# Designing a minibinder for an FBD domain-containing protein

The target is an FBD domain-containing protein from the Heliantheae alliance, possibly a single domain of it.

Target sequence: MLQQFLPKCPQLKHIILIGEQEDVDFVAEDKFTFFDLLQCVPMIQALGISDYYMKYLSAGGMPRKLPSSPLHLEHLFLHVCMTKQNETSSLLCMIMSSPLLVKIGLWVYGDEKLSAKKDVTNLDPNDYPDLKLDHLKTLKIEAASITDFMIDFVKLIMAKSPVLKMVQIKLYDSVSVNEELKMLKDLVQRQFPRASPSANLFIVRDKHDDI

Starting binder: MDFLIIYYNGKKKKLSIFPLDLKDLVTGDDDDDKENLKRFFKLLRKKISKKQKKKRKFIKEVVEDLVEEEKKKLK

Backbone model:
Amino acid sequence: MLQQFLPKCPQLKHIILIGEQEDVDFVAEDKFTFFDLLQCVPMIQALGISDYYMKYLSAGGMPRKLPSSPLHLEHLFLHVCMTKQNETSSLLCMIMSSPLLVKIGLWVYGDEKLSAKKDVTNLDPNDYPDLKLDHLKTLKIEAASITDFMIDFVKLIMAKSPVLKMVQIKLYDSVSVNEELKMLKDLVQRQFPRASPSANLFIVRDKHDDI
Amino acid sequence: MDFLIIYYNGKKKKLSIFPLDLKDLVTGDDDDDKENLKRFFKLLRKKISKKQKKKRKFIKEVVEDLVEEEKKKLK
Repeated sequence: MLQQFLPKCPQLKHIILIGEQEDVDFVAEDKFTFFDLLQCVPMIQALGISDYYMKYLSAGGMPRKLPSSPLHLEHLFLHVCMTKQNETSSLLCMIMSSPLLVKIGLWVYGDEKLSAKKDVTNLDPNDYPDLKLDHLKTLKIEAASITDFMIDFVKLIMAKSPVLKMVQIKLYDSVSVNEELKMLKDLVQRQFPRASPSANLFIVRDKHDDI
Repeated sequence: MDFLIIYYNGKKKKLSIFPLDLKDLVTGDDDDDKENLKRFFKLLRKKISKKQKKKRKFIKEVVEDLVEEEKKKLK
């Protein structure tokens, strides 16, 4: 369906993909990926992907960087399950492919069954010498869960974004005070590279919707 | 037309497409812009199940963010 429609619209600059289906895992059999999507819409400037399409587009895995990079993408908005390697790989691939990003908005959740597994992805900034987010001003995260990957991702973005002005992290009620304190210790008490020392880091609680 | 919201209903196996032009939502007058957004979201609620509050919130936040960026271009 999507792969039949989008090739007819190559001039699109702004897309929001929303899907609803209770069992999303068996929908991704044809392996339509973020790469296939972005080939259909080479002029894309803003992309919003809900949890259904994030699972769907990520099911086939992702390279470190898209062959079609650099993308013209300025705004990226994703629902992301940060306990799923396919989805974290897609997030990293999109960021690596999009040097013109001005704003990233993430709605983060996790599968409790998977949260006990160690994240094998290492986000040491020294392992990403070719990541340059020279235009990124804002990172916003709304989190229903905190993982080590999320904390490391925030550190990576802060290390690679020289004009960053704001990092805002809104924590939902499902995040415990102990998880919040662990994140604050990692982000505030530990030293890590910051490309924009004046960037504001806001961590707030939000009484709110399920993601 | 440079903006599409694409909605897939997996139960019905139906793809719905909502074209949008940011310039129709951004006029330079803050009161008109707020009213245009309210009309757009009211229409969207008719097309997307009320049970899908998470999806509607996601769309609202993305569209509001892009409208705000478009307003900055108008000064």

Every structure and outcome here comes from computation, and no affinity has been measured.

## The second helix and nearby loops

Q: After N to D at position 9, K to Q at 55 and E to D at 69, does the binder bind more or less avidly?

A: Apparently neither; predicted binding looks unchanged. On the binder's second helix, Q55 trades a salt bridge with target D51 for hydrogen bonds to S50 and D51, while D69 gains a salt bridge with target K103. Binder D9 brings a like charge near target E20, possibly offsetting any benefit. The start remains the running best.

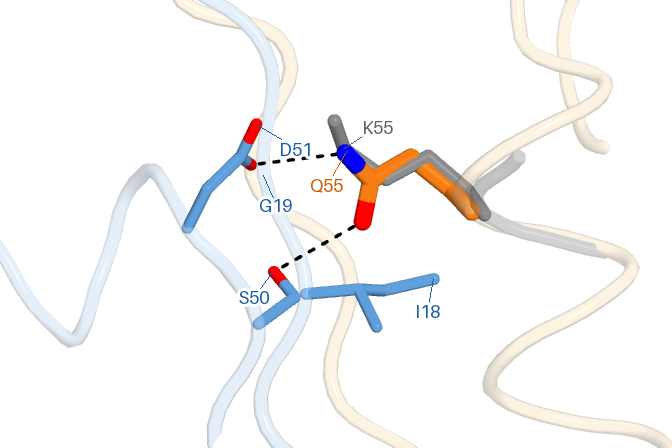
K to Q at position 55 beside target I18, S50 and D51, with the old side chain gray, the new one orange and target residues blue. Each close-up shows one of several predicted models, with close polar atoms joined by dashes; some don't hold up in repeat predictions, and the text doesn't count them.

Q: What is the net effect of G to A at position 10, K to R at 54 and E to D at 61?

A: No net effect is predicted. Binder A10 exchanges a backbone hydrogen bond with target E20 for contact with Y52. Binder R54 preserves the salt bridge to target D51, and binder D61 still hydrogen-bonds to target W107. The candidate is set aside.

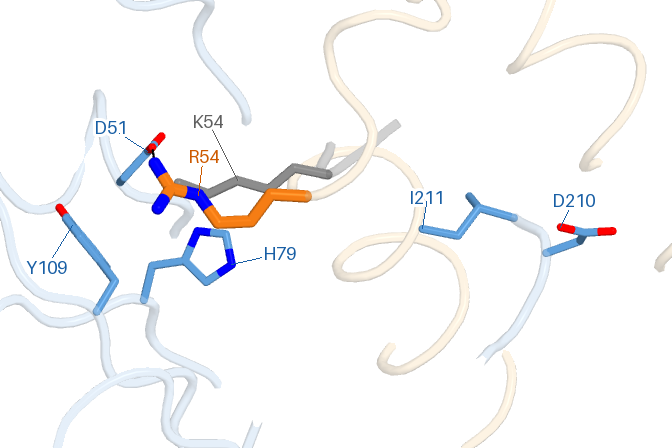
K to R at position 54, with target D51, H79 and Y109.

Q: Predict the direction in which M to P at position 1 shifts affinity.

A: Upward; predicted affinity rises. Both residues only graze the target near L12, so the contacts do not explain the gain. This candidate becomes the running best.

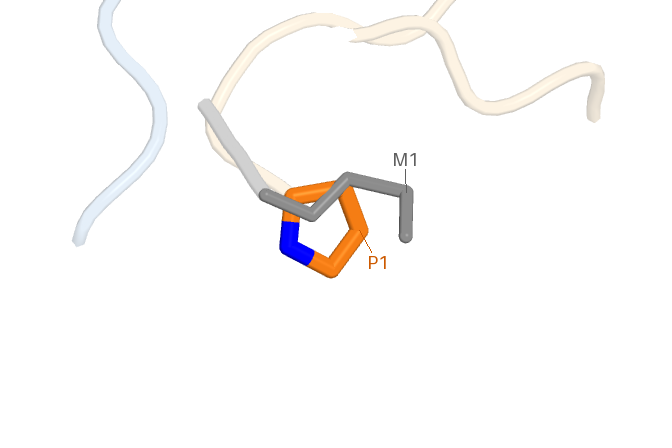
M to P at position 1, with no target residue near enough to draw.

Q: Q to R at position 52, K to F at 54 and F to N at 58: keep or toss?

A: Toss; modelled binding worsens. Binder R52 gains a salt bridge with target E22, but F54 cannot form one with target D51. Binder F58 covers a largely nonpolar patch including target I16, I18, F77 and W107, whereas the smaller, polar N58 reaches only H79 and W107. Either loss could contribute.

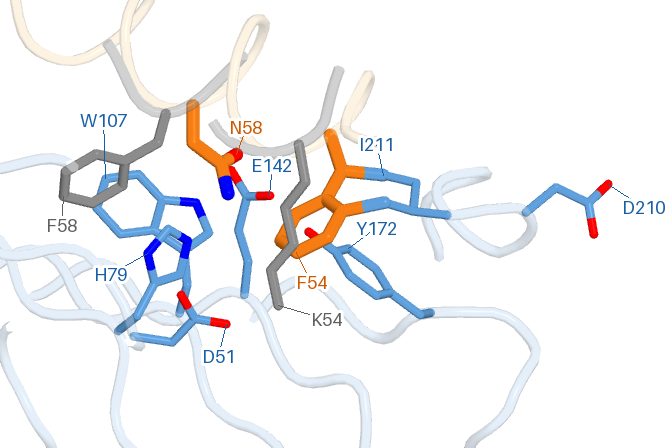
F to N at position 58 and K to F at 54, with target D51, H79 and W107.

Q: True or false: I to L at position 59 strengthens binding.

A: False; predicted binding is essentially unchanged. This helix residue keeps target I16 but lets go of I18, suggesting some freedom in its nonpolar shape. The running best retains I59.

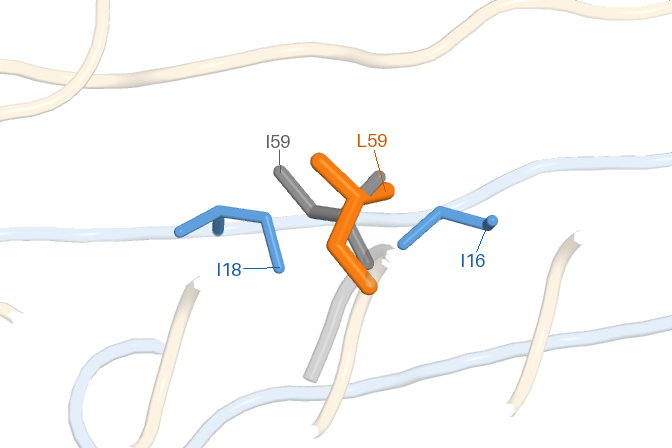
I to L at position 59, with target I16 and I18.

## The first strand and the helix's acidic residues

Q: After I to V at position 6, I to G at 17 and L to V at 22, is binding more or less avid?

A: Less avid, the prediction suggests. Binder V6, on the first strand, keeps its backbone hydrogen bonds to target I16 and I18 but loses L2 and F5. Binder G17 hardly reaches target F5, and binder V22 leaves target H14. All three edits shrink nonpolar side chains, so lost packing is a plausible cause.

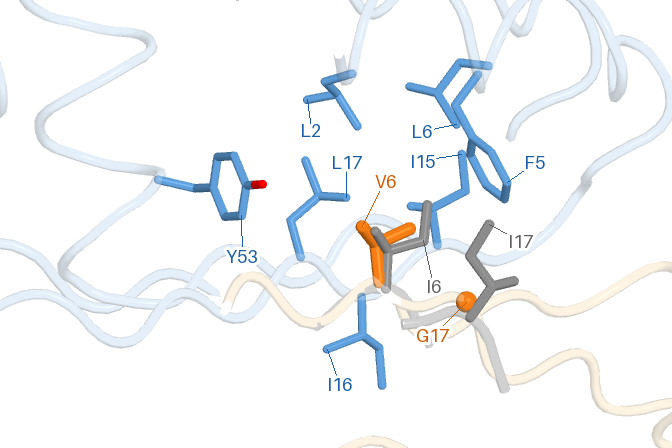
I to V at position 6 and I to G at 17, with target L2, F5 and L17.

Q: What is the net effect of L to I at position 4, Y to M at 8 and F to N at 58?

A: A large predicted loss. In the running best, binder L4 and Y8 pair with the target's strand while touching F5 and Y52, respectively, and binder F58 covers the nonpolar patch. The candidate cannot be placed reliably on the target, so its contacts are unknown and no single edit can be blamed.

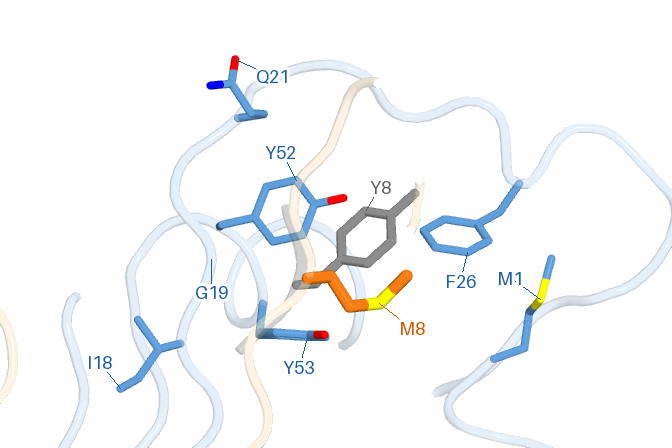
Y to M at position 8, with target I18, Y52 and Y53.

Q: Which way does D to E at position 2 shift affinity?

A: Neither way; predicted affinity holds. This loop residue keeps its backbone hydrogen bonds to target K13 and H14. A new salt bridge with target K13 brings no evident benefit, and D2 stays.

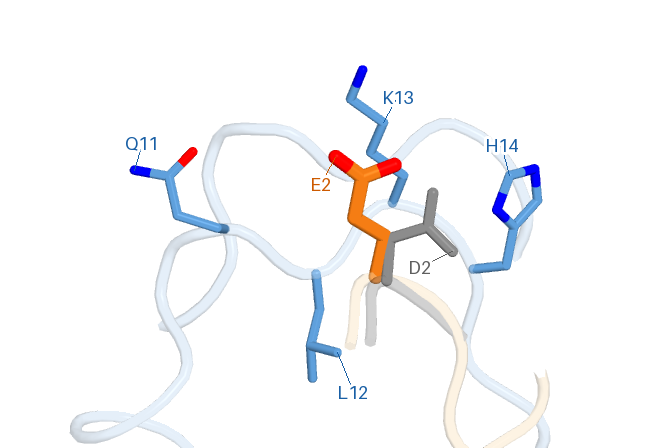
D to E at position 2, with target K13 and H14.

Q: K to Q at position 55, D to E at 65 and E to D at 69: keep or toss?

A: Keep; predicted binding improves, making this the running best. Binder Q55 hydrogen-bonds to target S50 and D51, and binder D69 adds a hydrogen bond to target H75. The longer binder E65 retains salt bridges with target K103 and K140 and now also packs against K140. The edits at 55 and 69 made no difference earlier, which hints at E65, but that candidate also differed at positions 1 and 9, so the credit remains shared.

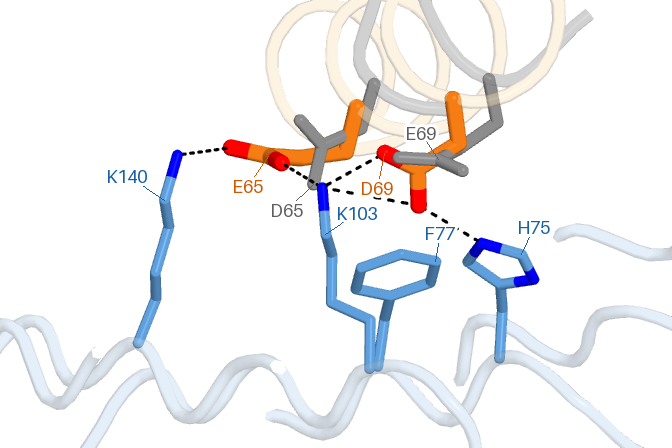
D to E at position 65 and E to D at 69, with target H75, F77, K103 and K140.

Q: True or false: E to D at position 61 strengthens binding.

A: False; computed binding is about the same. Either acid hydrogen-bonds to target W107 and sits near the like-charged E142, so shortening it seems to change little. Binder E61 stays.

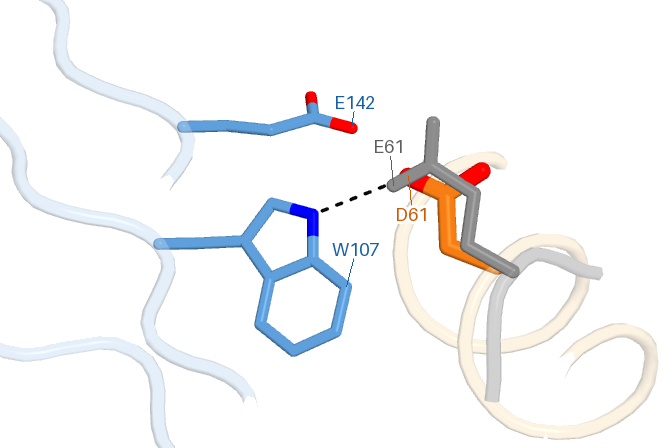
E to D at position 61, with target W107 and E142.

## The second strand and the polar contacts

Q: After L to P at position 15, does the binder bind more or less avidly?

A: Far less avidly, according to the prediction. Both residues touch target F5, but contacts elsewhere disappear, including binder I59 with target I16. Proline lacks a backbone NH and suits strands poorly, so it may distort the binder's second strand.

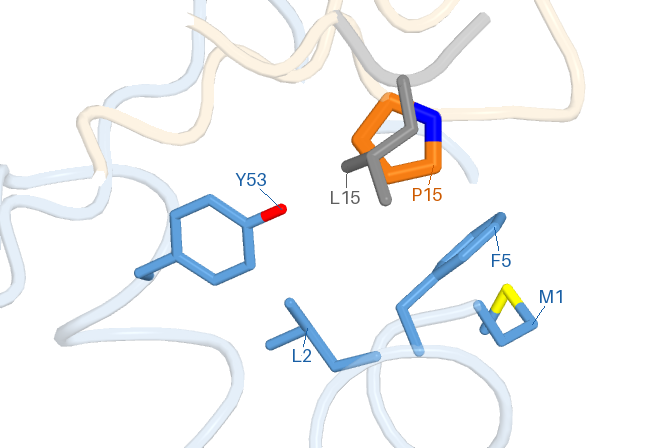
L to P at position 15, with target M1, L2 and F5.

Q: What is the net effect of D to N at position 2, K to R at 13 and L to M at 15?

A: None is predicted. Binder N2 keeps the backbone hydrogen bonds, and binder R13, like the lysine, only brushes target M1. Binder M15 adds target M1 and L2 to its F5 contact and, unlike proline, suits a strand. The running best stands.

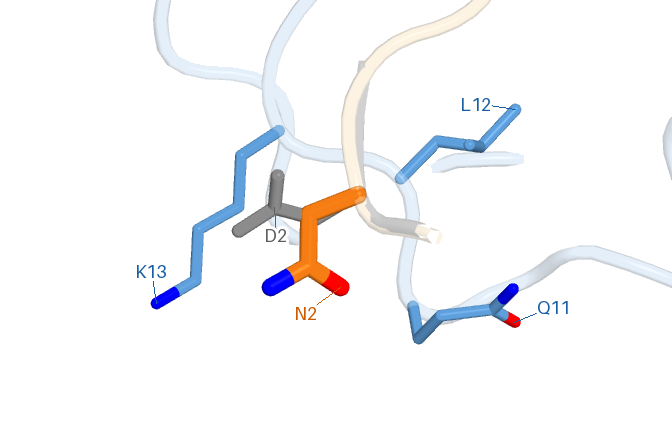
D to N at position 2, with target Q11, L12 and K13.

Q: Predict how P to A at position 1, K to E at 54 and K to H at 73 shift affinity.

A: Sharply downward, by prediction. Binder A1 lacks the backbone hydrogen bond to target Q11 that P1 makes in the running best. Binder E54 and H73 lose salt bridges with target D51 and E74, respectively. Reversing a charge beside D51 is plausibly costly, though that edit is not tested alone.

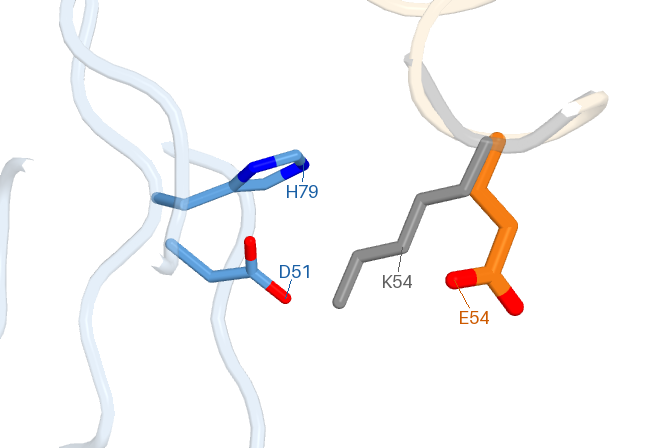
K to E at position 54, with target D51 and H79.

Q: Y to V at position 7: keep or toss?

A: Either; predicted binding is unaffected. This first-strand residue still touches target I18 but gives up G19 and the hydrogen bond to E20, which therefore look dispensable. Binder Y7 stays.

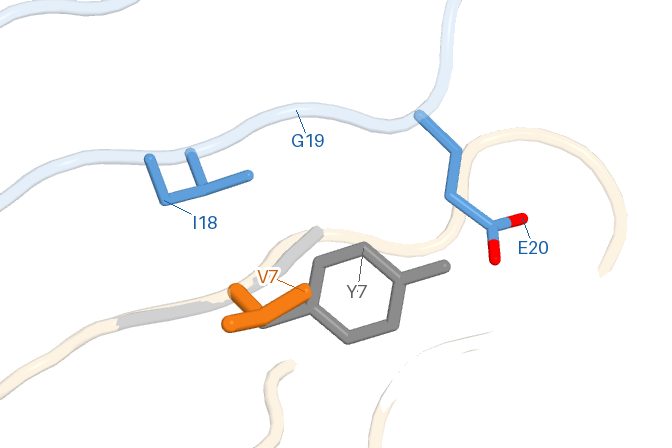
Y to V at position 7, with target I18, G19 and E20.

Q: True or false: K to L at position 57, E to W at 65 and K to Y at 73 together strengthen binding.

A: False; predicted binding gets much weaker. The binder loses salt bridges from position 57 to target D206, from 65 to K103 and K140, and from 73 to E74. Binder W65 touches more of the target, but extra packing apparently cannot replace those charge pairs.

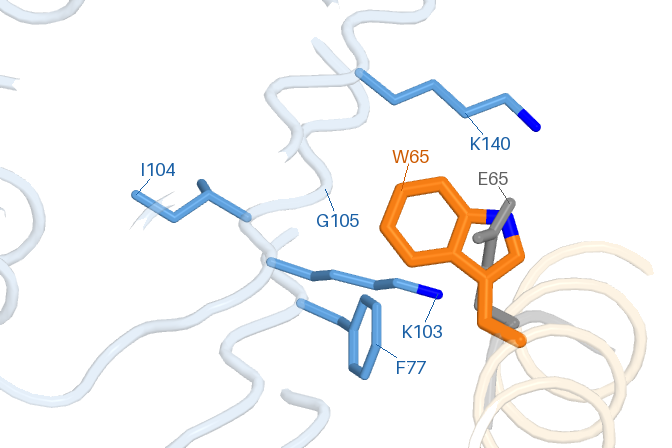
E to W at position 65, with target F77, K103 and K140.

## The interface's edge and centre

Q: After K to H at position 14, is binding more or less avid?

A: Apparently neither; modelled binding holds steady. Both side chains on the binder's second strand scarcely meet target M1, leaving little to gain or lose. Binder K14 stays.

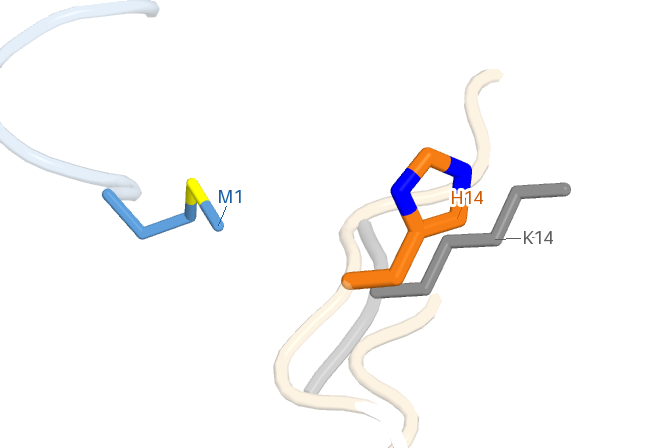
K to H at position 14, with target M1.

Q: What is the net effect of F to Q at position 58?

A: A large predicted loss. Binder Q58 hydrogen-bonds to target H79 and touches W107, but abandons I16, I18, F77 and G48 through S50. This lone edit suggests that a polar amide cannot replace the buried ring, consistent with both candidates carrying N58.

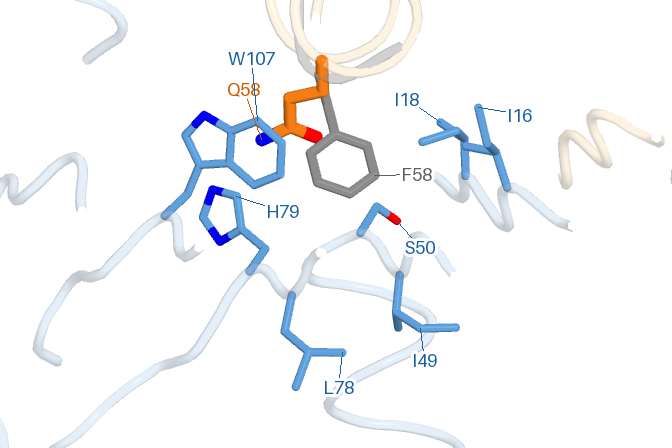
F to Q at position 58, with target I16, I18, H79 and W107.

Q: Which way does D to S at position 2 shift affinity?

A: Neither way, as predicted affinity is unchanged. Serine keeps the backbone hydrogen bonds to target K13 and H14, as glutamate and asparagine do, so this position seems to work through its backbone. Binder D2 stays.

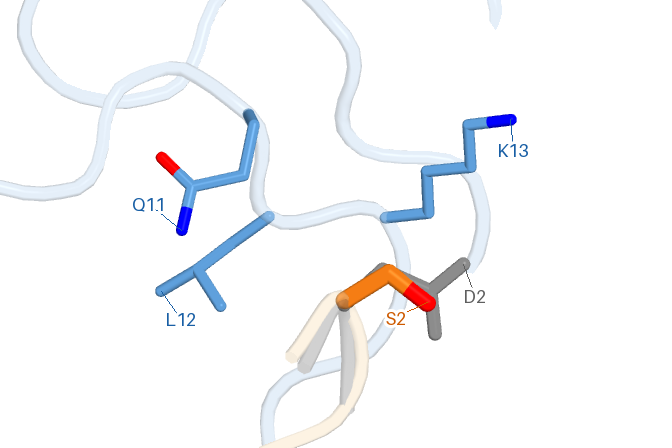
D to S at position 2, with target Q11, L12 and K13.

## The whole interface

The best design carries M to P at position 1, K to Q at 55, D to E at 65 and E to D at 69. Its interface is modelled with confidence, and it is predicted to bind better than the start.

Final binder: PDFLIIYYNGKKKKLSIFPLDLKDLVTGDDDDDKENLKRFFKLLRKKISKKQKKQRKFIKEVVEELVEDEKKKLK

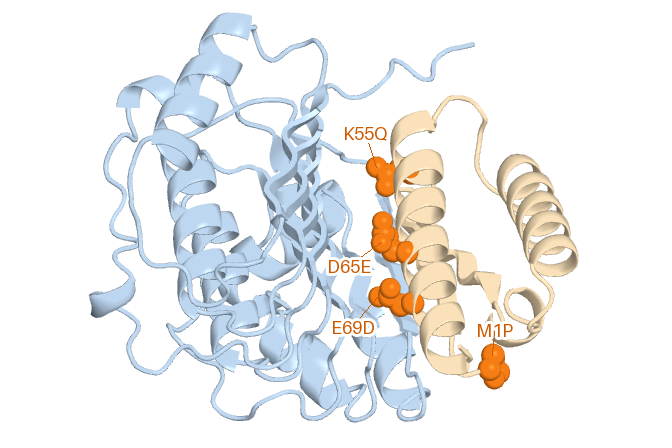
The final complex, with the target pale blue, the binder pale orange and side chains that differ from the start as orange spheres.

The predictions favor a binder whose first strand pairs with the target from H14 to E20, with sizeable nonpolar residues at binder positions 4, 6, 15 and 17 around target F5. They most clearly favor F58 on the helix, covering the patch around target I16, I18, F77 and W107.

Around that core, candidates edited in groups point to complementary charges: positive at binder 54, 57 and 73, and acidic at 65 and 69, facing target K103 and, for 65, K140. Proline is favored at binder position 1, while 2, 7, 14, 59 and 61 tolerate the substitutions tried. The predictions argue against a polar amide at 58, proline at 15, trimming several nonpolar contacts together and removing several salt bridges at once.